Mutations in a minibinder against an ArnR1-like winged helix-turn-helix protein

The binder covered a mostly helical face of its target, an archaeal ArnR1-like winged helix-turn-helix domain-containing protein. This surface presented aromatic rings among lysines, threonines and asparagines, with loops and a strand at its edge.

Target sequence: MTLKRDKLSIISEILQKCIGGATKTAIVYQVNLNFKTVNPYLDLLIARGLIEISQGSTVTYTTTEKGIKLLEDLKRVHDVLKETSEQD

Starting sequence of the 90-residue minibinder: KLHHLKGIQKIIKFLKKEVKKIKNKELKKILKSAVKELEEMVEEDDDEDEIKEIVVDLYHFMKSKGLLSKKKQREMKKLMAEFFEELKNQ

A model of the two together, with the target as the first chain:
């Protein structure tokens, strides 16, 4: 289950990309997935209030303040698991 | 039912032609895969609202990357309008 192994990394990439707003194609491009695979991630992130969707001439996904905090937490977890993060 | 609509078939044909012209190999590969997935979704008669979203999204993405001349932008807008009108009338 390759996607399960990389789930938190994919979530971090989506949250990062959607700061300031992104379309689904831009997200797919950034995370190197496809539309059907990215949809359950977007559904999860919207349901948890980490990304908000807006309807206009294009559909845009924007990372919320809660999503930014989660992204920061995920980065700290990543840093702790690296040797360089222990020096701080 | 979706795959029988002329508008979406014209859009897929247009997108395939424009993606073939892309010089950037990475961008070309990703957009080629995206257009192929769109085509498969249409053939499987998938969610119309999602297909509309993807079509509009691909247009704006390609436009933002400088991949469409102003003439081609007008051409794709016309095709999208035809497709959306066909969806209303079915």
């Amino acid at each position: 289950m390759t996607l399960k192994r990389d789930k938190l990394s994919i979530i971090s990439e989506i949250l990062q990309k959607c700061i300031g707003g992104a379309t689904k194609t831009a997200i797919v491009y950034q995370v190197n997935l496809n539309f059907k695979t990215v949809n359950p991630y977007l559904d999860l992130l919207i349901a948890r209030g980490l990304i908000e969707i807006s309807q206009g001439s294009t559909v845009t996904y924007t990372t919320t303040e809660k999503g930014i905090k989660l992204l920061e937490d995920l980065k700290r977890v990543h840093d702790v698991l690296k040797e360089t993060s222990e020096q701080d | 039912k979706l795959h029988h609509l002329k508008g979406i078939q014209k859009i897929i044909k247009f997108l395939k032609k424009e993606v073939k012209k892309i010089k950037n190999k990475e961008l070309k590969k990703i957009l080629k895969s995206a257009v192929k997935e769109l085509e498969e979704m249409v053939e499987e008669d998938d969610d119309e609202d999602e297909i509309k979203e993807i079509v509009v999204d691909l247009y704006h993405f390609m436009k933002s990357k400088g991949l469409l001349s102003k003439k081609k932008q007008r051409e794709m807008k016309k095709l999208m309008a035809e497709f959306f009108e066909e969806l209303k009338n079915q």

All structures and effects on binding described here were computed, not measured.

From the binder's second helix, L27 and I30 lay against target Y29, A34 and E37 against target F35, and E44 reached target K36, as did D46 in the following loop. The third helix ran past target N39, F35, K24 and T25 and also met target T58, V59 and Y61. Each variant was made from the best design so far and compared with it.

Variant 1. E44->W replaced a glutamate in the binder's second helix that formed a salt bridge with target K36. The result was likely a poorer binder than the starting design. It could not be placed reliably on the target, so its contacts were unknown, but a bulky, neutral tryptophan would not be expected to replace a charge pair.

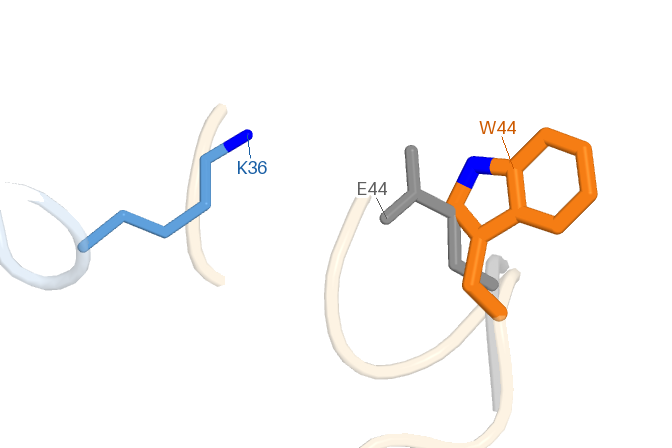
E44->W beside target K36, with the old side chain in gray, the new one in orange and the target in blue. Here and below, any dashes link polar atoms that lie close in one sampled model; a bond that most other predictions lack is treated as absent in the text.

Variant 2. M41->Q changed a second-helix methionine that only grazed target K36. Predicted affinity worsened, and no dependable binding arrangement emerged. So slight a contact did not explain the loss, though the methionine may have helped support the binder's own helices.

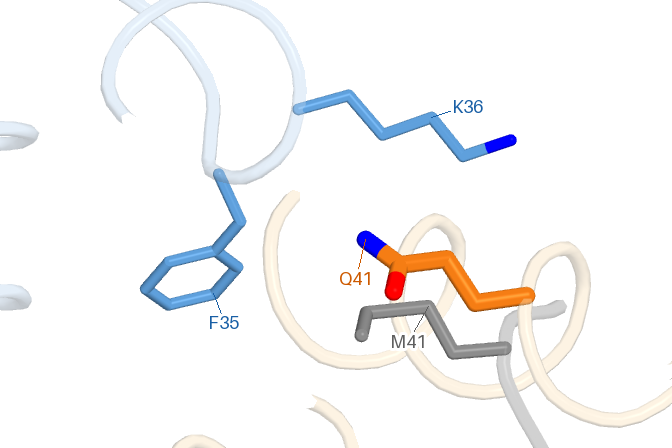
M41->Q with target F35 and K36.

Variant 3. F61->S removed a ring from the third helix that rested against target T25, A26 and Y29. This binder was predicted to stick less well than the starting design. Its position on the target was uncertain, but a small, polar serine presumably could not cover the same patch.

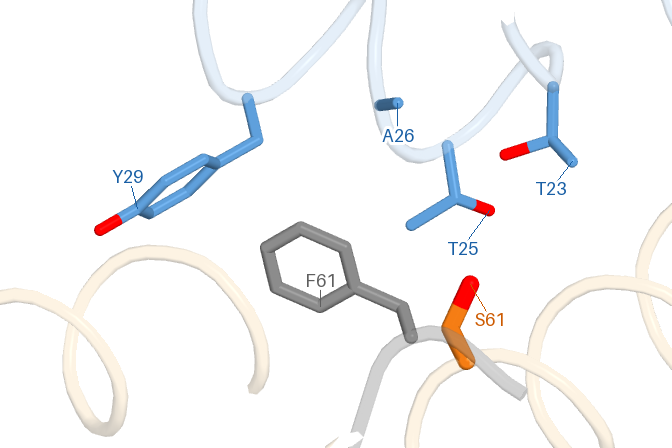
F61->S with target T23, T25, A26 and Y29.

Variant 4. D57->E and F61->Y came together. Binder D57 touched target T23 and hydrogen-bonded to the T25 side chain and the backbone of K24 and T25, while binder F61 covered target T25, A26 and Y29. The modelled complex held less tightly than the starting one and had no well-defined geometry. The longer acid may have overshot its partners, or the added hydroxyl may have fitted poorly; the effects could not be separated.

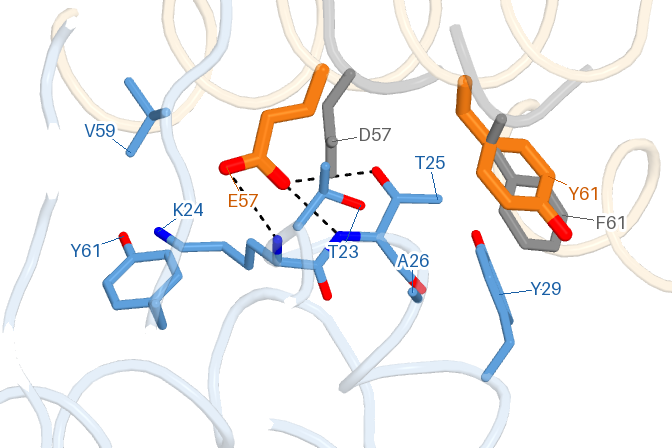
Binder mutations D57->E and F61->Y, with target residues including K24, T25, A26 and Y29.

Variant 5. E37->I and E44->D both altered the second helix. E37 lay against target N34 and F35 and hydrogen-bonded to the backbone of F35 and K36, and binder E44 paired with that same lysine. With both mutations, the binder likely ranked far below the starting design. No trustworthy placement was obtained. An isoleucine side chain cannot accept hydrogen bonds and aspartate has less reach, so either could have contributed.

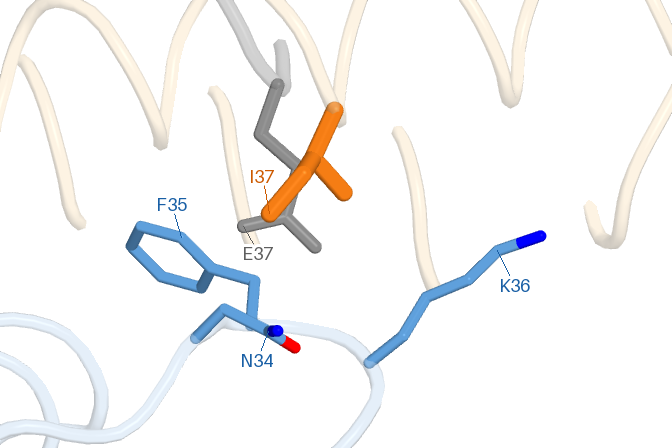
E37->I with target N34, F35 and K36.

Variant 6. I30->F and E50->Y introduced two rings. I30, in the second helix, touched target Y29; E50, in the third, made a salt bridge with target K24 and a hydrogen bond to N39. Carrying both, the binder was greatly improved in predicted binding and became the best design so far. F30 spread across target T25, V28 and Y29, whereas Y50 leaned on target N39 without either polar interaction. Broader packing by F30 was a plausible cause, although this pair alone could not assign the credit.

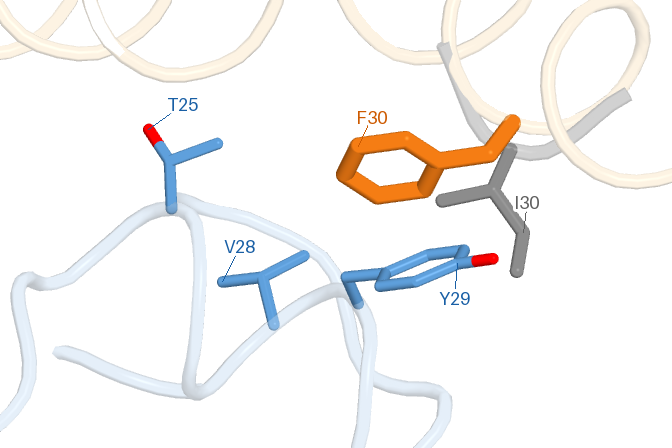
I30->F with target T25, V28 and Y29.

Variant 7. D57->S shortened the third-helix residue that hydrogen-bonded to target T25 and the backbone of K24 and T25. This was likely a better binder than the best design so far, and the mutation was carried forward. Serine kept the bonds to T25 and gave up the one to K24. Nearby, binder V56 met target T58, and binder L58 gained a backbone hydrogen bond to target T25 and contact with F35. The smaller side chain probably let the helix settle closer.

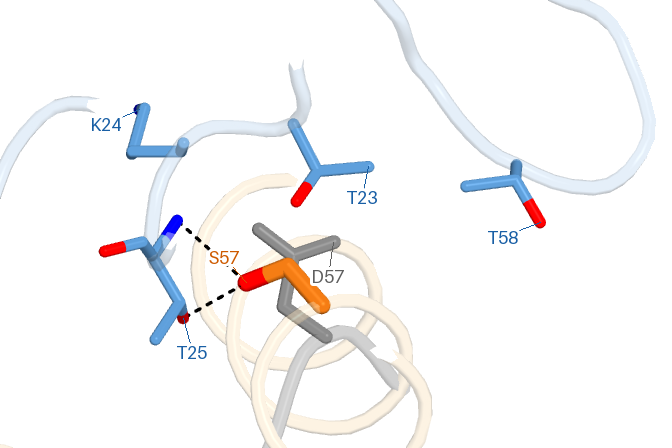
D57->S with target T23, K24, T25 and T58.

Variant 8. E53->D and I54->G trimmed neighbours in the third helix. E53 lay among target K24, V59 and Y61, with a salt bridge to the lysine and a hydrogen bond to the tyrosine; I54 touched target F35. Predicted affinity fell. Aspartate preserved the glutamate's interactions, but glycine only brushed target T25 and F35. Binder A34 lost target F35 and binder E26 lost target Y29, although binder E37 gained contact with target K36. Poorer packing and glycine's low helix propensity were reasonable suspects, but neither mutation was tested alone.

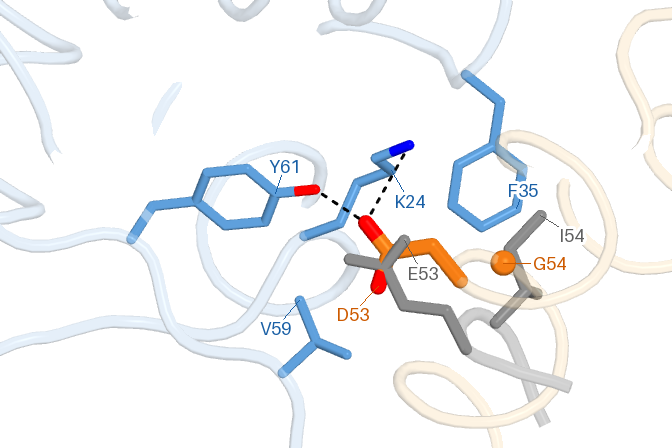
E53->D and I54->G with target K24, F35, V59 and Y61.

Variant 9. H60->L replaced a third-helix histidine that had no consistent target contact at this stage. The variant was expected to stick about as well as the best design so far, and was not kept. Leucine touched target T58 while binder V56 let go of it, so one contact may simply have offset the other.

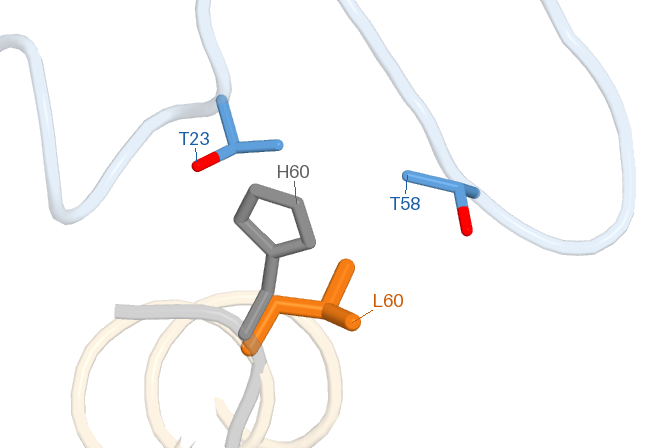
H60->L with target T23 and T58.

Variant 10. E53->I replaced the glutamate that paired with target K24, hydrogen-bonded to target Y61 and lay against V59. The complex was predicted to hold far less tightly than that of the best design so far. The binder found no convincing position, probably because a branched hydrocarbon could supply neither polar interaction.

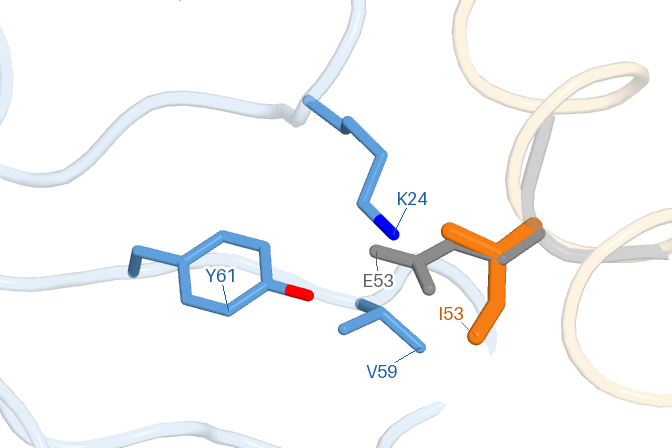
E53->I, laid onto the earlier design's pose, with target K24, V59 and Y61.

Variant 11. F61->V put a short, branched side chain in place of the ring covering target T25, A26 and Y29. With it, the binder likely ranked far below the best design so far. Valine reached only T25, and binder E26 also lost contact with target Y29. Much of the patch was apparently left uncovered, and valine's modest helix propensity may have added to the cost.

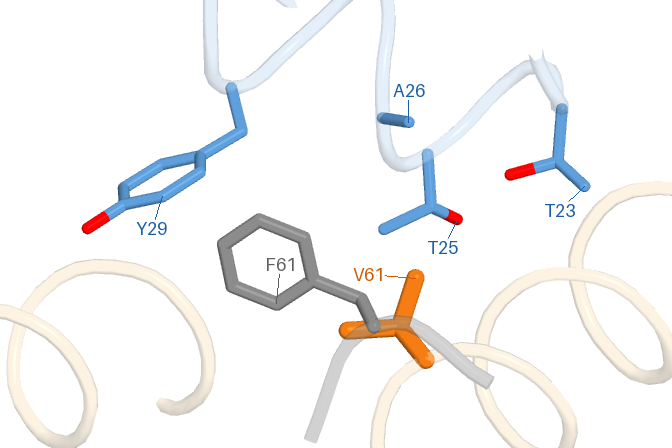
F61->V with target T23, T25, A26 and Y29.

Variant 12. F61->L exchanged the same ring, over target T25, A26 and Y29, for leucine. The binder was impaired in predicted binding, so F61 stayed. Leucine reached T25 and Y29 but missed A26, and binder E26 again parted from target Y29. Serine, valine and leucine had all fallen short, in no simple order of size, which suggested that the ring's shape mattered.

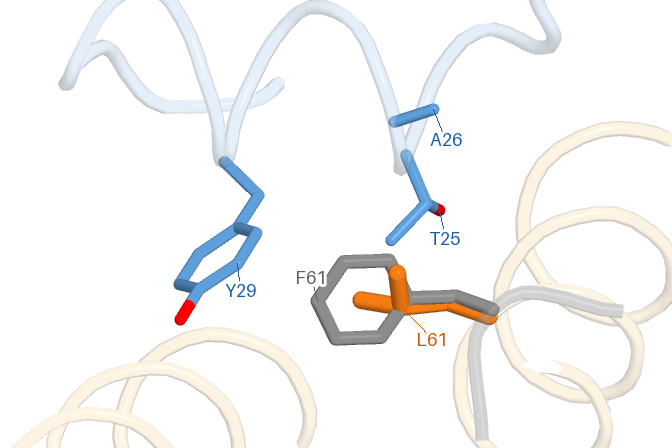
F61->L with target T25, A26 and Y29.

Variant 13. Y50->E returned the tyrosine resting on target N39 to the starting glutamate. This was likely a better binder, and it became the best design so far. The salt bridge to target K24 and hydrogen bond to N39 came back, and binder D46 regained its salt bridge with target K36. An acid seemed to suit this polar site better than a ring, implying that I30->F had supplied the gain in variant 6.

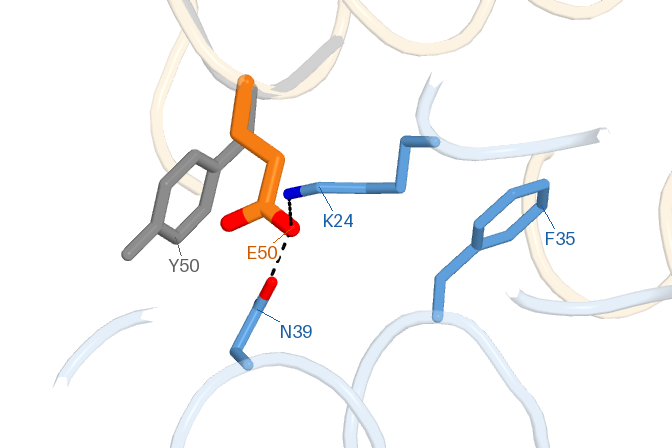
Y50->E with target K24, F35 and N39.

Variant 14. F30->Y added a hydroxyl to the ring lying on target T25, V28 and Y29, and S57->T added a methyl to the binder serine bonded to target T25. Computed affinity worsened greatly. Y30 lost contact with T25, while T57 touched target T23 and kept the bond to the T25 side chain but not its backbone. Binder E26 also lost its hydrogen bond and packing with target Y29. The fit around T25 appeared to leave little spare room, though either addition could have been responsible.

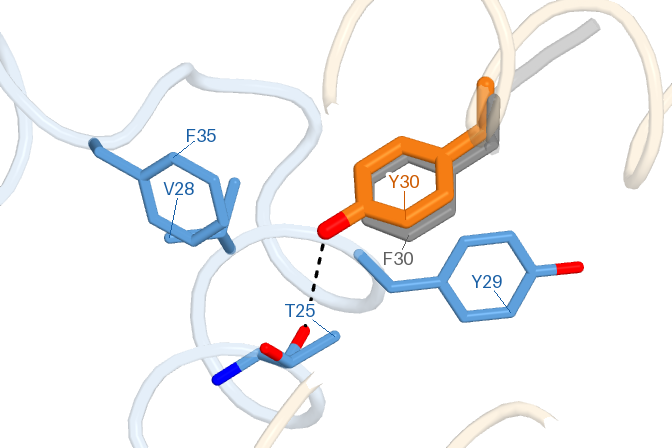
F30->Y with target T25, V28, Y29 and F35.

Variant 15. V56->G removed a third-helix side chain that touched target T58. The binder was predicted to stick about as well as the best design so far, which kept its valine. Glycine scarcely reached T58, and binder H60 traded a hydrogen bond to that residue for contact with target T23. These contacts with the target's loop probably contributed little.

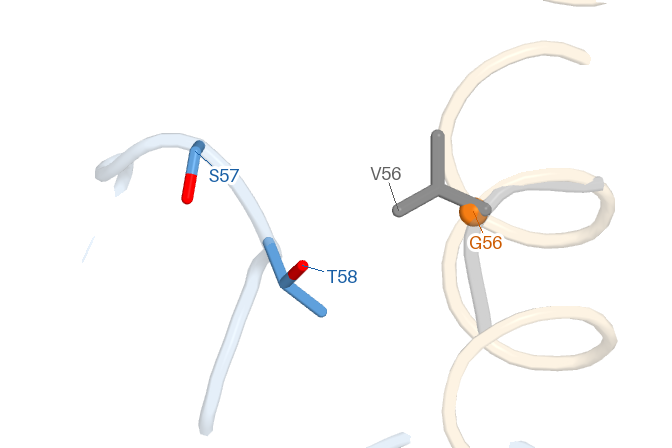
Binder V56->G with the target's S57 and T58.

Variant 16. E53->W placed a large ring where glutamate engaged target K24, V59 and Y61. The modelled complex held less tightly than that of the best design so far. Tryptophan lay against target Q55, T58 and V59, abandoning K24 and Y61, and binder H60 lost its hydrogen bond to target T58. The new packing apparently did not repay the lost polar interactions.

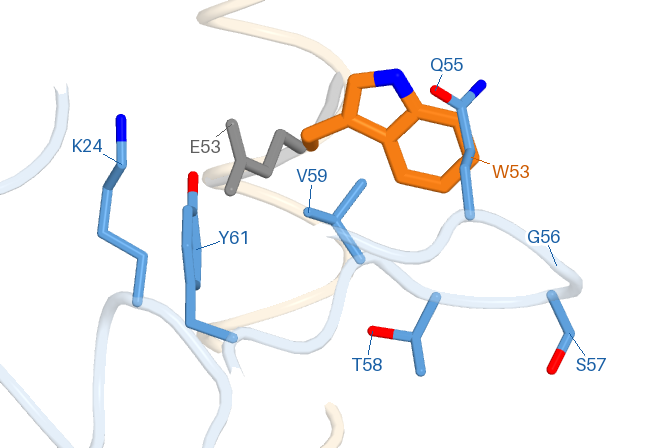
E53->W with target residues including K24, Q55, T58, V59 and Y61.

Variant 17. E26->K reversed the charge of a second-helix residue that touched and hydrogen-bonded to target Y29, while E50->D shortened the acid bound to target K24 and N39. The binder likely ranked alongside the best design so far, and neither mutation was kept. K26 still lay against Y29, without the hydrogen bond, and D50 retained both polar interactions. Unless opposing effects cancelled, that bond was dispensable and either acid served at position 50.

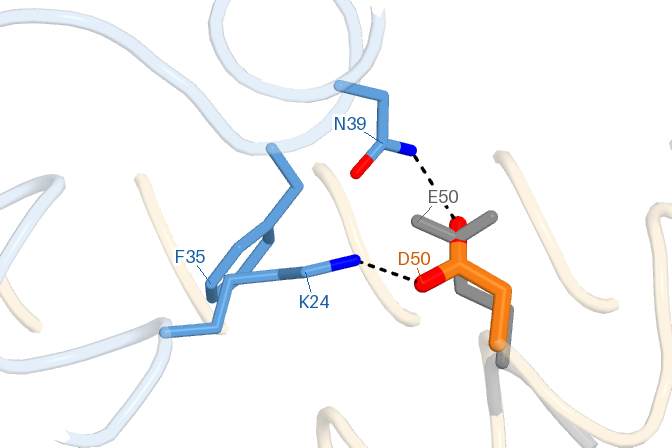
E50->D with target K24, F35 and N39.

Variant 18. E50->F replaced the same acid, partner to target K24 and N39, with a nonpolar ring. Relative to the best design so far, the binder was severely impaired in predicted binding. Phenylalanine touched target K24, F35 and N39 but made no salt bridge or hydrogen bond. As with tyrosine, packing seemed a poor substitute for charge here.

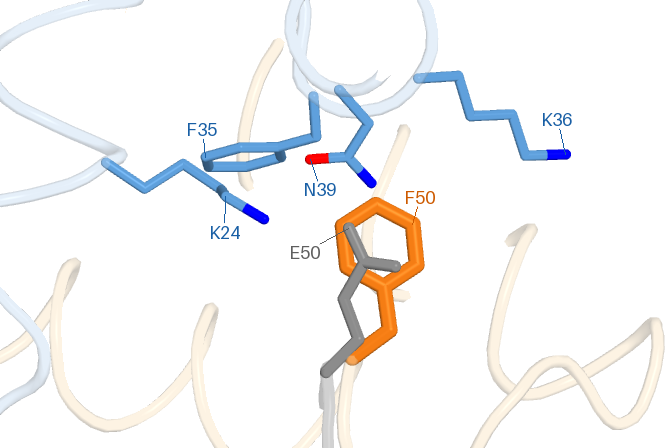
E50->F with target K24, F35, K36 and N39.

Variant 19. N24->S changed a binder loop residue that made no lasting contact with the target. The variant was likely on par with the best design so far and was not carried forward. Serine made no steady contact either, as expected of a position outside the interface.

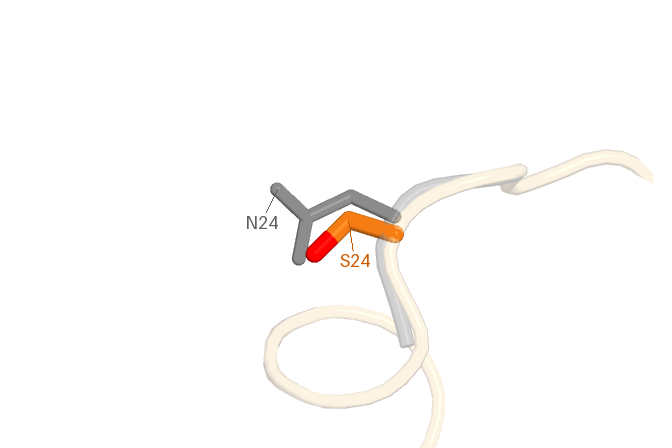
N24->S in the binder, with no target residue close enough to be drawn.

The best design overall was variant 13, which differed from the start by I30->F and D57->S, with E50 restored. It was predicted to bind far better than the starting design, and its interface was modelled with confidence.

Final sequence: KLHHLKGIQKIIKFLKKEVKKIKNKELKKFLKSAVKELEEMVEEDDDEDEIKEIVVSLYHFMKSKGLLSKKKQREMKKLMAEFFEELKNQ

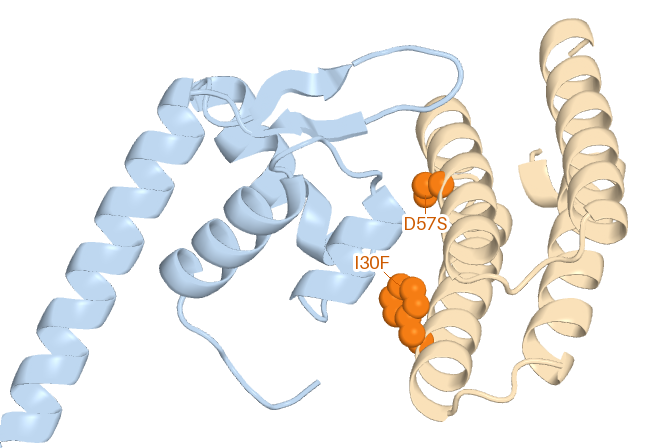
The whole final complex, with the target in pale blue, the binder in pale orange and the side chains that differ from the start as orange spheres.

Against this target, the predictions favored phenylalanines at binder positions 30 and 61, together covering target T25, A26, V28 and Y29, and a small hydrogen-bonding serine at binder position 57 against target T25. They also favored acids around target K24: glutamate, or perhaps aspartate, at position 50, reaching target N39, and glutamate at 53, reaching target Y61. Binder A34, I54 and L58 provided nonpolar contact with target F35, binder E37 held the adjacent target backbone, and binder E44 and D46 paired with target K36, although of this group only E44 was mutated alone.

The predictions argued against smaller side chains at binder position 61, aromatic or other nonpolar replacements for the acids at 44, 50 and 53, and glutamine in place of M41. Tyrosine at 30 or 61, threonine or glutamate at 57, isoleucine at 37 and glycine at 54 appeared only in poorer double mutants, and so called for caution. Positions 24, 56, 60 and probably 26 tolerated the changes tried. What the models favored was aromatic cover near target Y29, a close polar fit at T25, and a carboxylate facing each of the lysines K24 and K36.